The binder covered a patch of helices, strands and loops on an FCD domain-containing protein from Oceanomicrobium pacificus. The patch was rich in arginines, with small alanines and serines and a few phenylalanines among them. The binder itself was an 81-residue helical minibinder. All structures and binding effects described here were predicted by a model, so experiments might tell a different story.

Target sequence: MTMRKAEPGSAAIYRDLRRRLVASEFPPAQRMRSAHMRTEYGVAASTMREVFFRLASEGFLDFEDQKGFRVPKMDVAILHDLTVMRLLLEKEGARLSLDRGDLEWEARLAAAHHKLAHLEQRLRDRSAVRTDPELGDIWNAAEYGFHDTLMSACGSQMLRDTHRRFYDRFRQFVVQRDGNAGFLEQNIAQHKAILDAALARDQAATAAAIHDHLAHNLIADPGTPEPVA

Starting binder: MKKLSEAEKEEIRAFVRGENSEMLSENRLVDFAEGDEEAVQALLDLYEDYLDAEEAGDPDAMARAEQAAKDFLEDYLRRQG

Predicted complex (target, then binder):
């Protein structure tokens, strides 16, 4: 399937280009030429420009007047801030979901974890994404899907939409840092711990498991103590 | 084709005459051609050629891209009416 099968509107192109940026399909710091992307997507110049500015306003591209658009380069201070935002949103989304979720929510969460765990066994091979880049995309969708499902009973679409944007920016940076779609083997046990705590409806254990999953992306600078989950 | 105001026309003439110290901004170029997709496309392509030349450290290519933008806008003015 290609993005050009239906009338390509700015929303469809935006979603595809965001996915490609998150997957690190473009070298960090590379200037993004709208003429090239316009030709590739088969859209008008104004449509492509609209997409580029939307991506830049959300942090997926850097824009500077007289310098054009560039792929952001990983920055540990920005990754720390993105991680803090993920923690805030995921802990609150999970808290609300543990209070509100029904058996259907539990079933969806277990299914999301099962799919994710299956994919993660293949990613233990550190060359898996280089050999099969589509595996990286599939895993990224499943990884996001697990975290989003955890929050899916929270009652706030705005919270989930906001989380998606911070999640994708986070992914963009960890793919640059770690390769292999950003997968780390400890993720397997971490996702299982989150699932088990959430299915037990244990608020404190769920918050702690979410924290433990993300903590290694925080700067260890003692100047700003982290609150205890 | 967008109908340019007299102020916009004079701004283009000043740019063509070399009264500006640098290439016009992307936003300004698009504003002149708003609603005319072929003109927007042409101006953006020339602007990006200018940026490519700047990144390559090629002042002759920069001058050529800037002159091409001037030529395009001058022709665009002639077609106003």
């Amino acid at each position: 399937m290609t993005m050009r099968k239906a009338e390509p509107g700015s929303a469809a192109i935006y979603r595809d280009l965001r996915r490609r940026l998150v997957a690190s399909e473009f070298p960090p710091a590379q200037r993004m030429r709208s003429a090239h992307m316009r030709t590739e997507y088969g859209v008008a110049a104004s449509t492509m420009r609209e997409v580029f500015f939307r991506l830049a306003s959300e942090g997926f591209l850097d824009f500077e007047d007289q310098k054009g658009f560039r792929v952001p380069k990983m920055d540990v201070a920005i990754l720390h801030d993105l991680t803090v935002m993920r923690l805030l949103l995921e802990k609150e989304g999970a808290r609300l979901s543990l209070d509100r979720g029904d058996l259907e929510w539990e079933a969806r969460l277990a299914a999301a974890h099962h799919k994710l765990a299956h994919l993660e066994q293949r990613l233990r091979d550190r060359s898996a994404v280089r050999t099969d880049p589509e595996l990286g995309d599939i895993w990224n969708a499943a990884e996001y899907g697990f975290h989003d499902t955890l929050m899916s009973a929270c009652g706030s679409q705005m919270l989930r939409d906001t989380h998606r944007r911070f999640y994708d920016r986070f992914r963009q940076f960890v793919v640059q840092r770690d390769g292999n779609a950003g997968f780390l083997e400890q993720n397997i046990a971490q996702h299982k711990a989150i699932l088990d705590a959430a299915l037990a409806r244990d608020q404190a254990a769920t918050a702690a498991a979410i924290h433990d999953h993300l903590a290694h992306n925080l700067i260890a600078d003692p100047g700003t103590p982290e609150p205890v989950a | 084709m967008k109908k340019l105001s007299e102020a916009e026309k004079e701004e283009i003439r000043a740019f063509v005459r070399g009264e500006n110290s640098e290439m016009l901004s992307e936003n300004r170029l698009v504003d002149f051609a708003e609603g005319d997709e072929e003109a927007v496309q042409a101006l953006l392509d020339l602007y990006e050629d200018y940026l490519d030349a700047e990144e390559a450290g090629d002042p002759d290519a920069m001058a050529r891209a800037e002159q091409a933008a001037k030529d395009f806008l001058e022709d665009y003015l002639r077609r106003q009416g």

At the outset, the binder's third helix supplied most of the contacts, while its second helix met target R49. Each round was built on and compared with the best design so far, which I call the reference.

Round 1 tried Y47Q in the third helix, and the design ranked lower. The tyrosine had hydrogen bonded to the backbone of target Q66, whereas glutamine hardly reached that residue. Binder E54 gained a salt bridge to target K67, but binder Q41 lost its hydrogen bond to target R38. A flexible amide probably filled this space less well than a ring, and the starting design remained the reference.

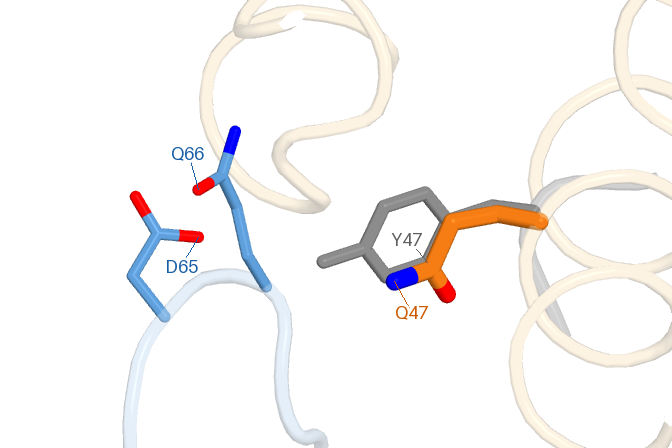
Y47Q beside target D65 and Q66, with the old side chain in gray, the new one in orange and target residues in blue. In every panel, a dashed line is a polar contact in that particular model; the text follows the consensus of the predictions, so the two can differ.

Round 2 combined E26D with Y47L and gave a predicted loss. Binder E26, in the second helix, had formed a salt bridge with target R49, and aspartate offered the same charge on a shorter arm. Leucine lacked both the ring and the hydroxyl of tyrosine. The variant could not be placed reliably on the target, and neither substitution could be blamed separately.

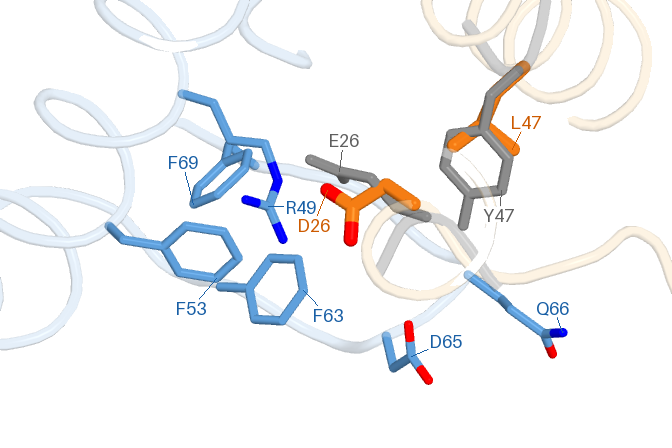
E26D and Y47L with target R49, F53, F63, D65, Q66 and F69.

In round 3, L51E made the predicted affinity far lower. This third-helix leucine had rested against target R31 and K67. An acid might seem a natural partner for those two, but arginine and lysine also have long hydrocarbon stems, which may have been what the leucine used. No dependable binding geometry emerged with glutamate.

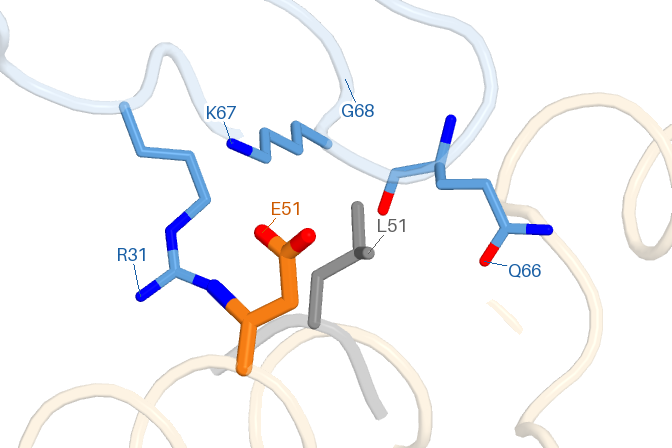
L51E near target R31, Q66, K67 and G68.

Round 4 put L51S at the same position, and it ranked far lower than the reference. The binder's placement was again uncertain. Since a small, neutral side chain also fared badly, the likely common cause was the loss of nonpolar bulk against target R31 and K67. The leucine stayed.

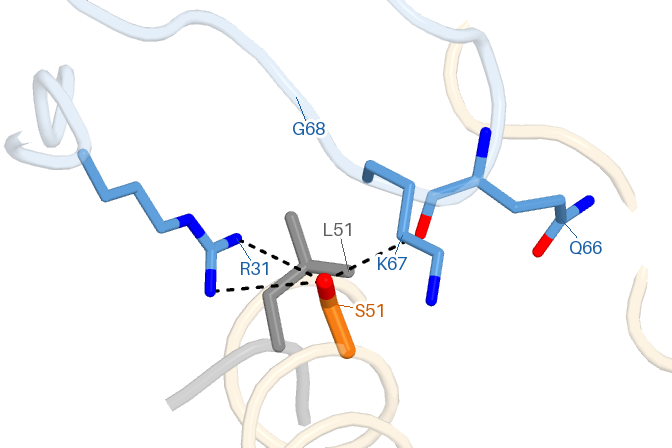
L51S alongside target R31 and K67.

With V40L in round 5, the modelled interface improved. Valine, in the third helix, had only grazed target A45, while the longer leucine settled against both A45 and S46. Such small target residues plausibly left room for a partner with more reach. The gain came even though binder M23 lost a backbone hydrogen bond to target Q66, and binder Q41 and L44 lost packing against target A45 and R49, respectively. This variant became the reference.

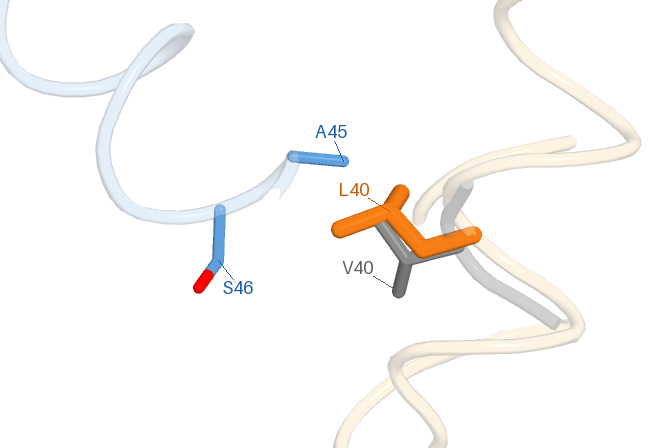
V40L facing target A45 and S46.

Round 6 introduced L44P and Y47R, both in the third helix, and the modelled interface deteriorated. Arginine formed hydrogen bonds to the backbone and side chain of target Q66, which the tyrosine only brushed in this reference. Binder position 44 made little contact either way, but binder L40 lost its packing against target A45. Proline may have distorted the helix enough to outweigh the new bonds, although the arginine could also have contributed. Neither was kept.

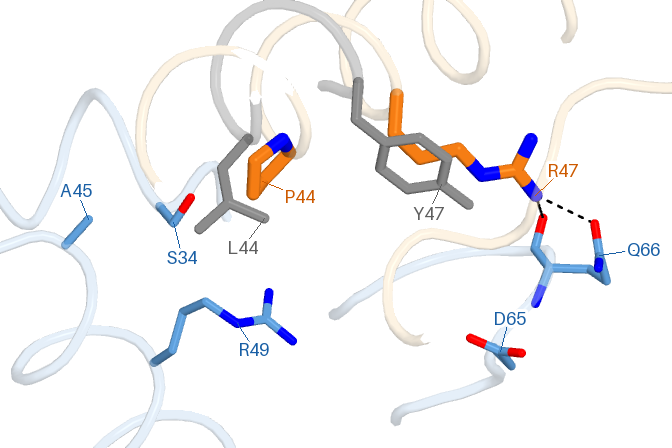
L44P and Y47R with target S34, A45, R49, D65 and Q66.

E48V, in round 7, brought a large predicted loss. From the third helix, the glutamate had made a salt bridge with target R33 and hydrogen bonds to the S34 side chain and the backbone of S34 and A35. A carboxylate is well suited to accepting bonds from backbone NH groups, which valine's side chain cannot do. That probably explained why the variant had no trustworthy docked position.

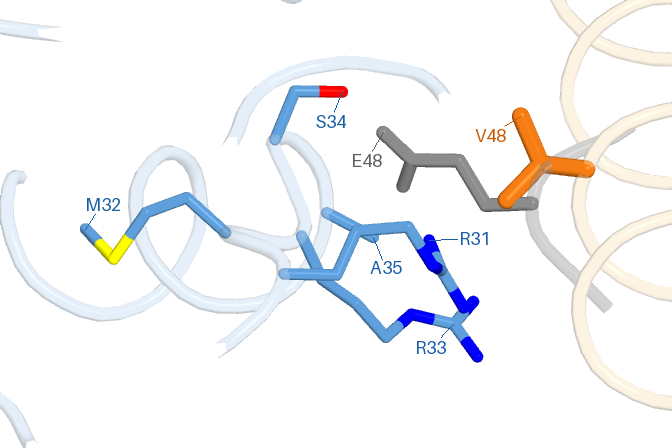
E48V laid onto the earlier design's pose, next to target R31 through A35.

Round 8 tested K9R, and the ranking was essentially unchanged. Neither lysine nor arginine at this first-helix position kept any consistent contact with the target. Binder L51 picked up packing against target K67, with no evident benefit, and the substitution was not carried forward.

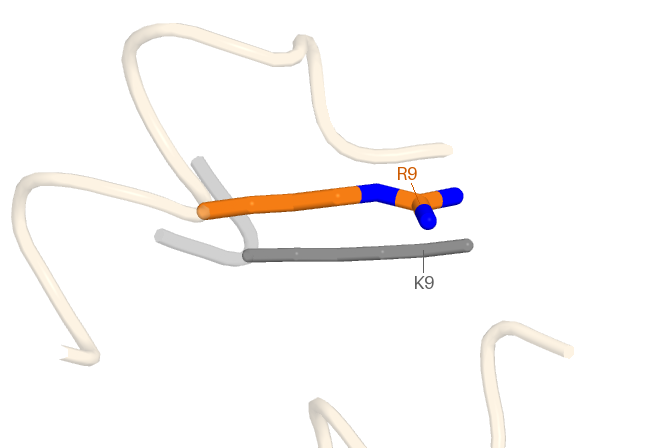
K9R on the binder, with no target residue close enough to be drawn.

Round 9 made V30A in the second helix, for a predicted gain. Alanine lay against target R49, as valine had. Elsewhere, binder L51 gained packing against target K67, and binder E48 lost its salt bridge with target R33. The smaller side chain may have eased the fit around the arginine, but the contacts did not really explain the result. V30A joined V40L in the reference.

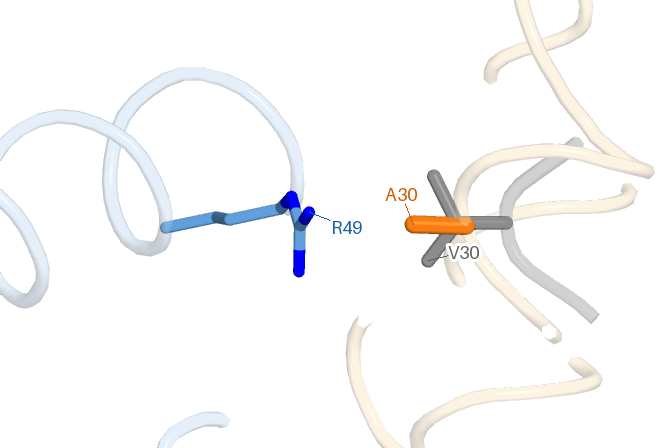
V30A next to target R49.

After E26N in round 10, the design ranked far lower. In the reference, this glutamate paired with target R49, lay against target F53, F63 and F69, and made backbone hydrogen bonds with target D65. Asparagine was shorter and uncharged, and the model found no convincing arrangement for the complex. Taken with the earlier aspartate variant, this suggested that reach might matter as well as charge, though that variant had carried a second substitution.

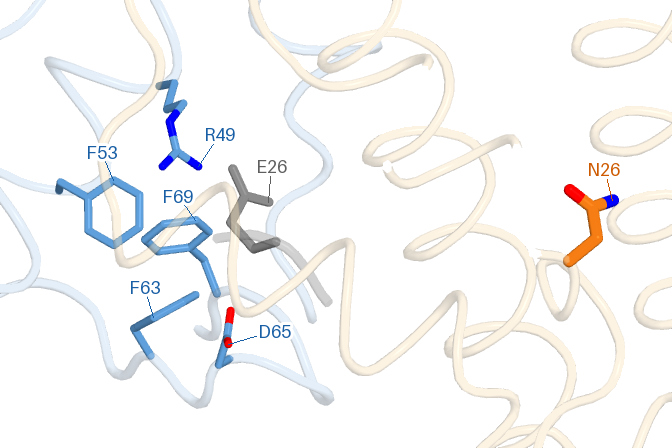
E26N laid onto the earlier design's pose, among target R49, F53, F63, D65 and F69.

Round 11 paired S21P with Y47F, and predicted affinity was higher. The tyrosine, by then hydrogen bonded to the backbone of target D65, gave way to a phenylalanine that leaned on target Q66. In the binder loop, serine had scarcely met Q66 and proline made no lasting contact, but binder E22 gained a backbone hydrogen bond to that glutamine and binder S25 packed against it. Binder D52 also gained packing against target R33. Proline may have steadied the loop, or the ring may have sat better without its hydroxyl. Their effects could not be separated, and both entered the reference.

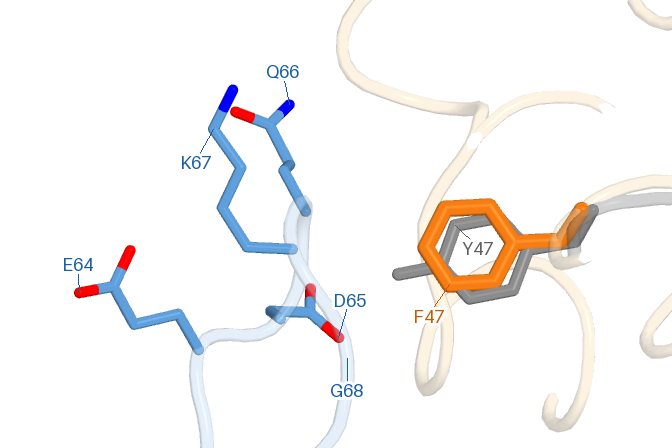
Y47F beside the target stretch from E64 to G68.

In round 12, E48D and E54S left predicted affinity about level. Aspartate kept the hydrogen bonds to the backbone of target S34 and A35, gave up the bond to the S34 side chain, and added a salt bridge with target R31. Further along the third helix, serine lost the salt bridge that binder E54 had made with target K67. A shorter acid thus seemed acceptable at position 48, although opposing effects might have cancelled. The reference did not change.

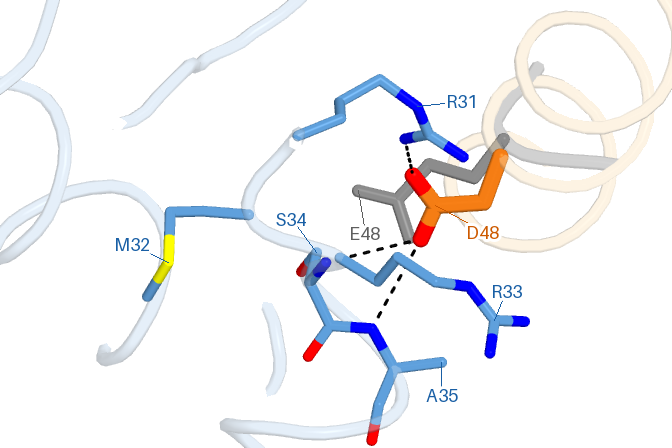
E48D with target R31, M32, R33, S34 and A35.

Round 13 brought E48F together with L51V, and the modelled interface deteriorated sharply. Phenylalanine touched target R31 and R33 but made none of the glutamate's hydrogen bonds. Valine still met target R31 but no longer K67. The binder loop also lost contacts with target Q66, as did binder E26 with target F53, and a couple of new contacts elsewhere did not compensate. Both positions had already proved sensitive on their own, so either or both could have driven the loss.

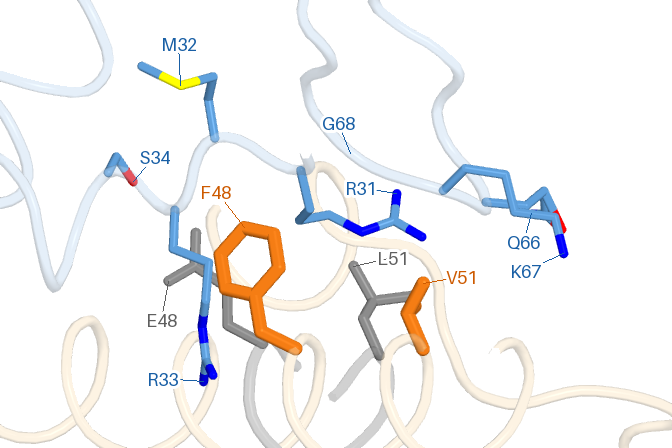
E48F and L51V near target R31, R33, S34, Q66 and K67.

Round 14 placed E22S in the binder loop, with no clear predicted gain or loss. Serine preserved the hydrogen bond to target Q66. That bond came from the binder's backbone, which probably explained why the side chain mattered little. The reference kept its glutamate.

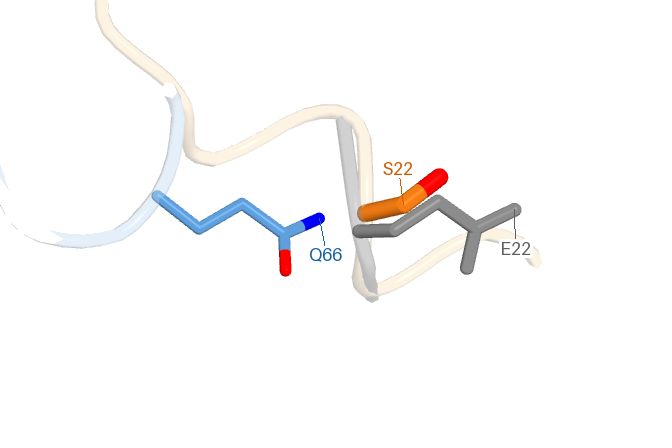
E22S next to target Q66.

S25A, in round 15, ranked about the same as the reference. Alanine in this loop position still nestled against target D65 and Q66, but the serine's hydrogen bond to D65 disappeared, as did the bond from binder E22 to target Q66. Those bonds apparently added little, and the substitution was not adopted.

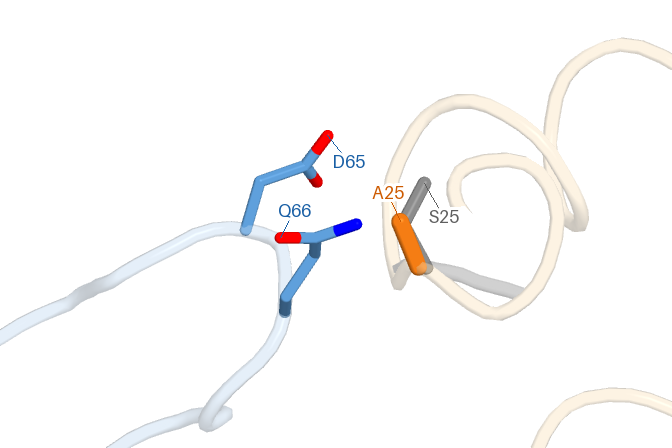
S25A beside target D65 and Q66.

The best design overall was the one from round 11. It carried S21P, V30A, V40L and Y47F, ranked far higher than the start, and had a confidently predicted interface.

Final binder: MKKLSEAEKEEIRAFVRGENPEMLSENRLADFAEGDEEALQALLDLFEDYLDAEEAGDPDAMARAEQAAKDFLEDYLRRQG

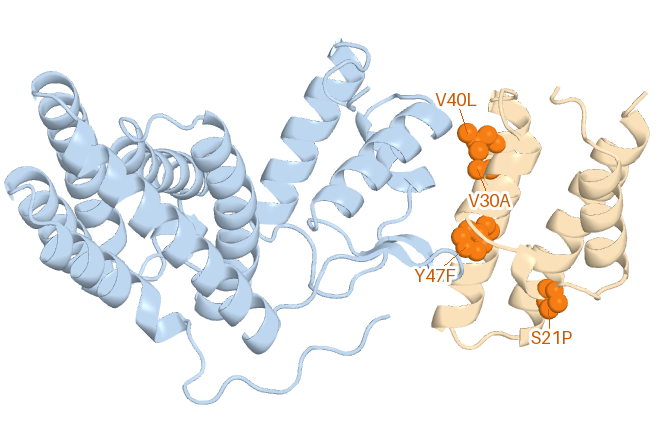
The whole final complex, with the target in pale blue, the binder in pale orange and the side chains that differ from the start as orange spheres.

For a binder to this surface, the predictions favored an interface carried by positions 26, 48 and 51. Position 26 did best as a glutamate reaching target R49 beside the phenylalanines. Position 48 called for a carboxylate facing the backbone of target S34 and A35, with aspartate apparently tolerated. Position 51 preferred leucine against target R31 and K67. Around these, binder D45, D52 and E55 paired with target arginines and binder E37 bonded to target S46, though none of those was varied.

The predictions also favored leucine at binder position 40 over target A45 and S46, alanine at 30 beside target R49, and an aromatic ring at 47, best as phenylalanine together with proline at 21. They argued against removing the acid at 26 or 48, making 51 polar, or giving up the ring at 47, and more tentatively against proline within the third helix. Even on this positively charged patch, an added acid was a poor trade in the model when it cost a well-placed leucine.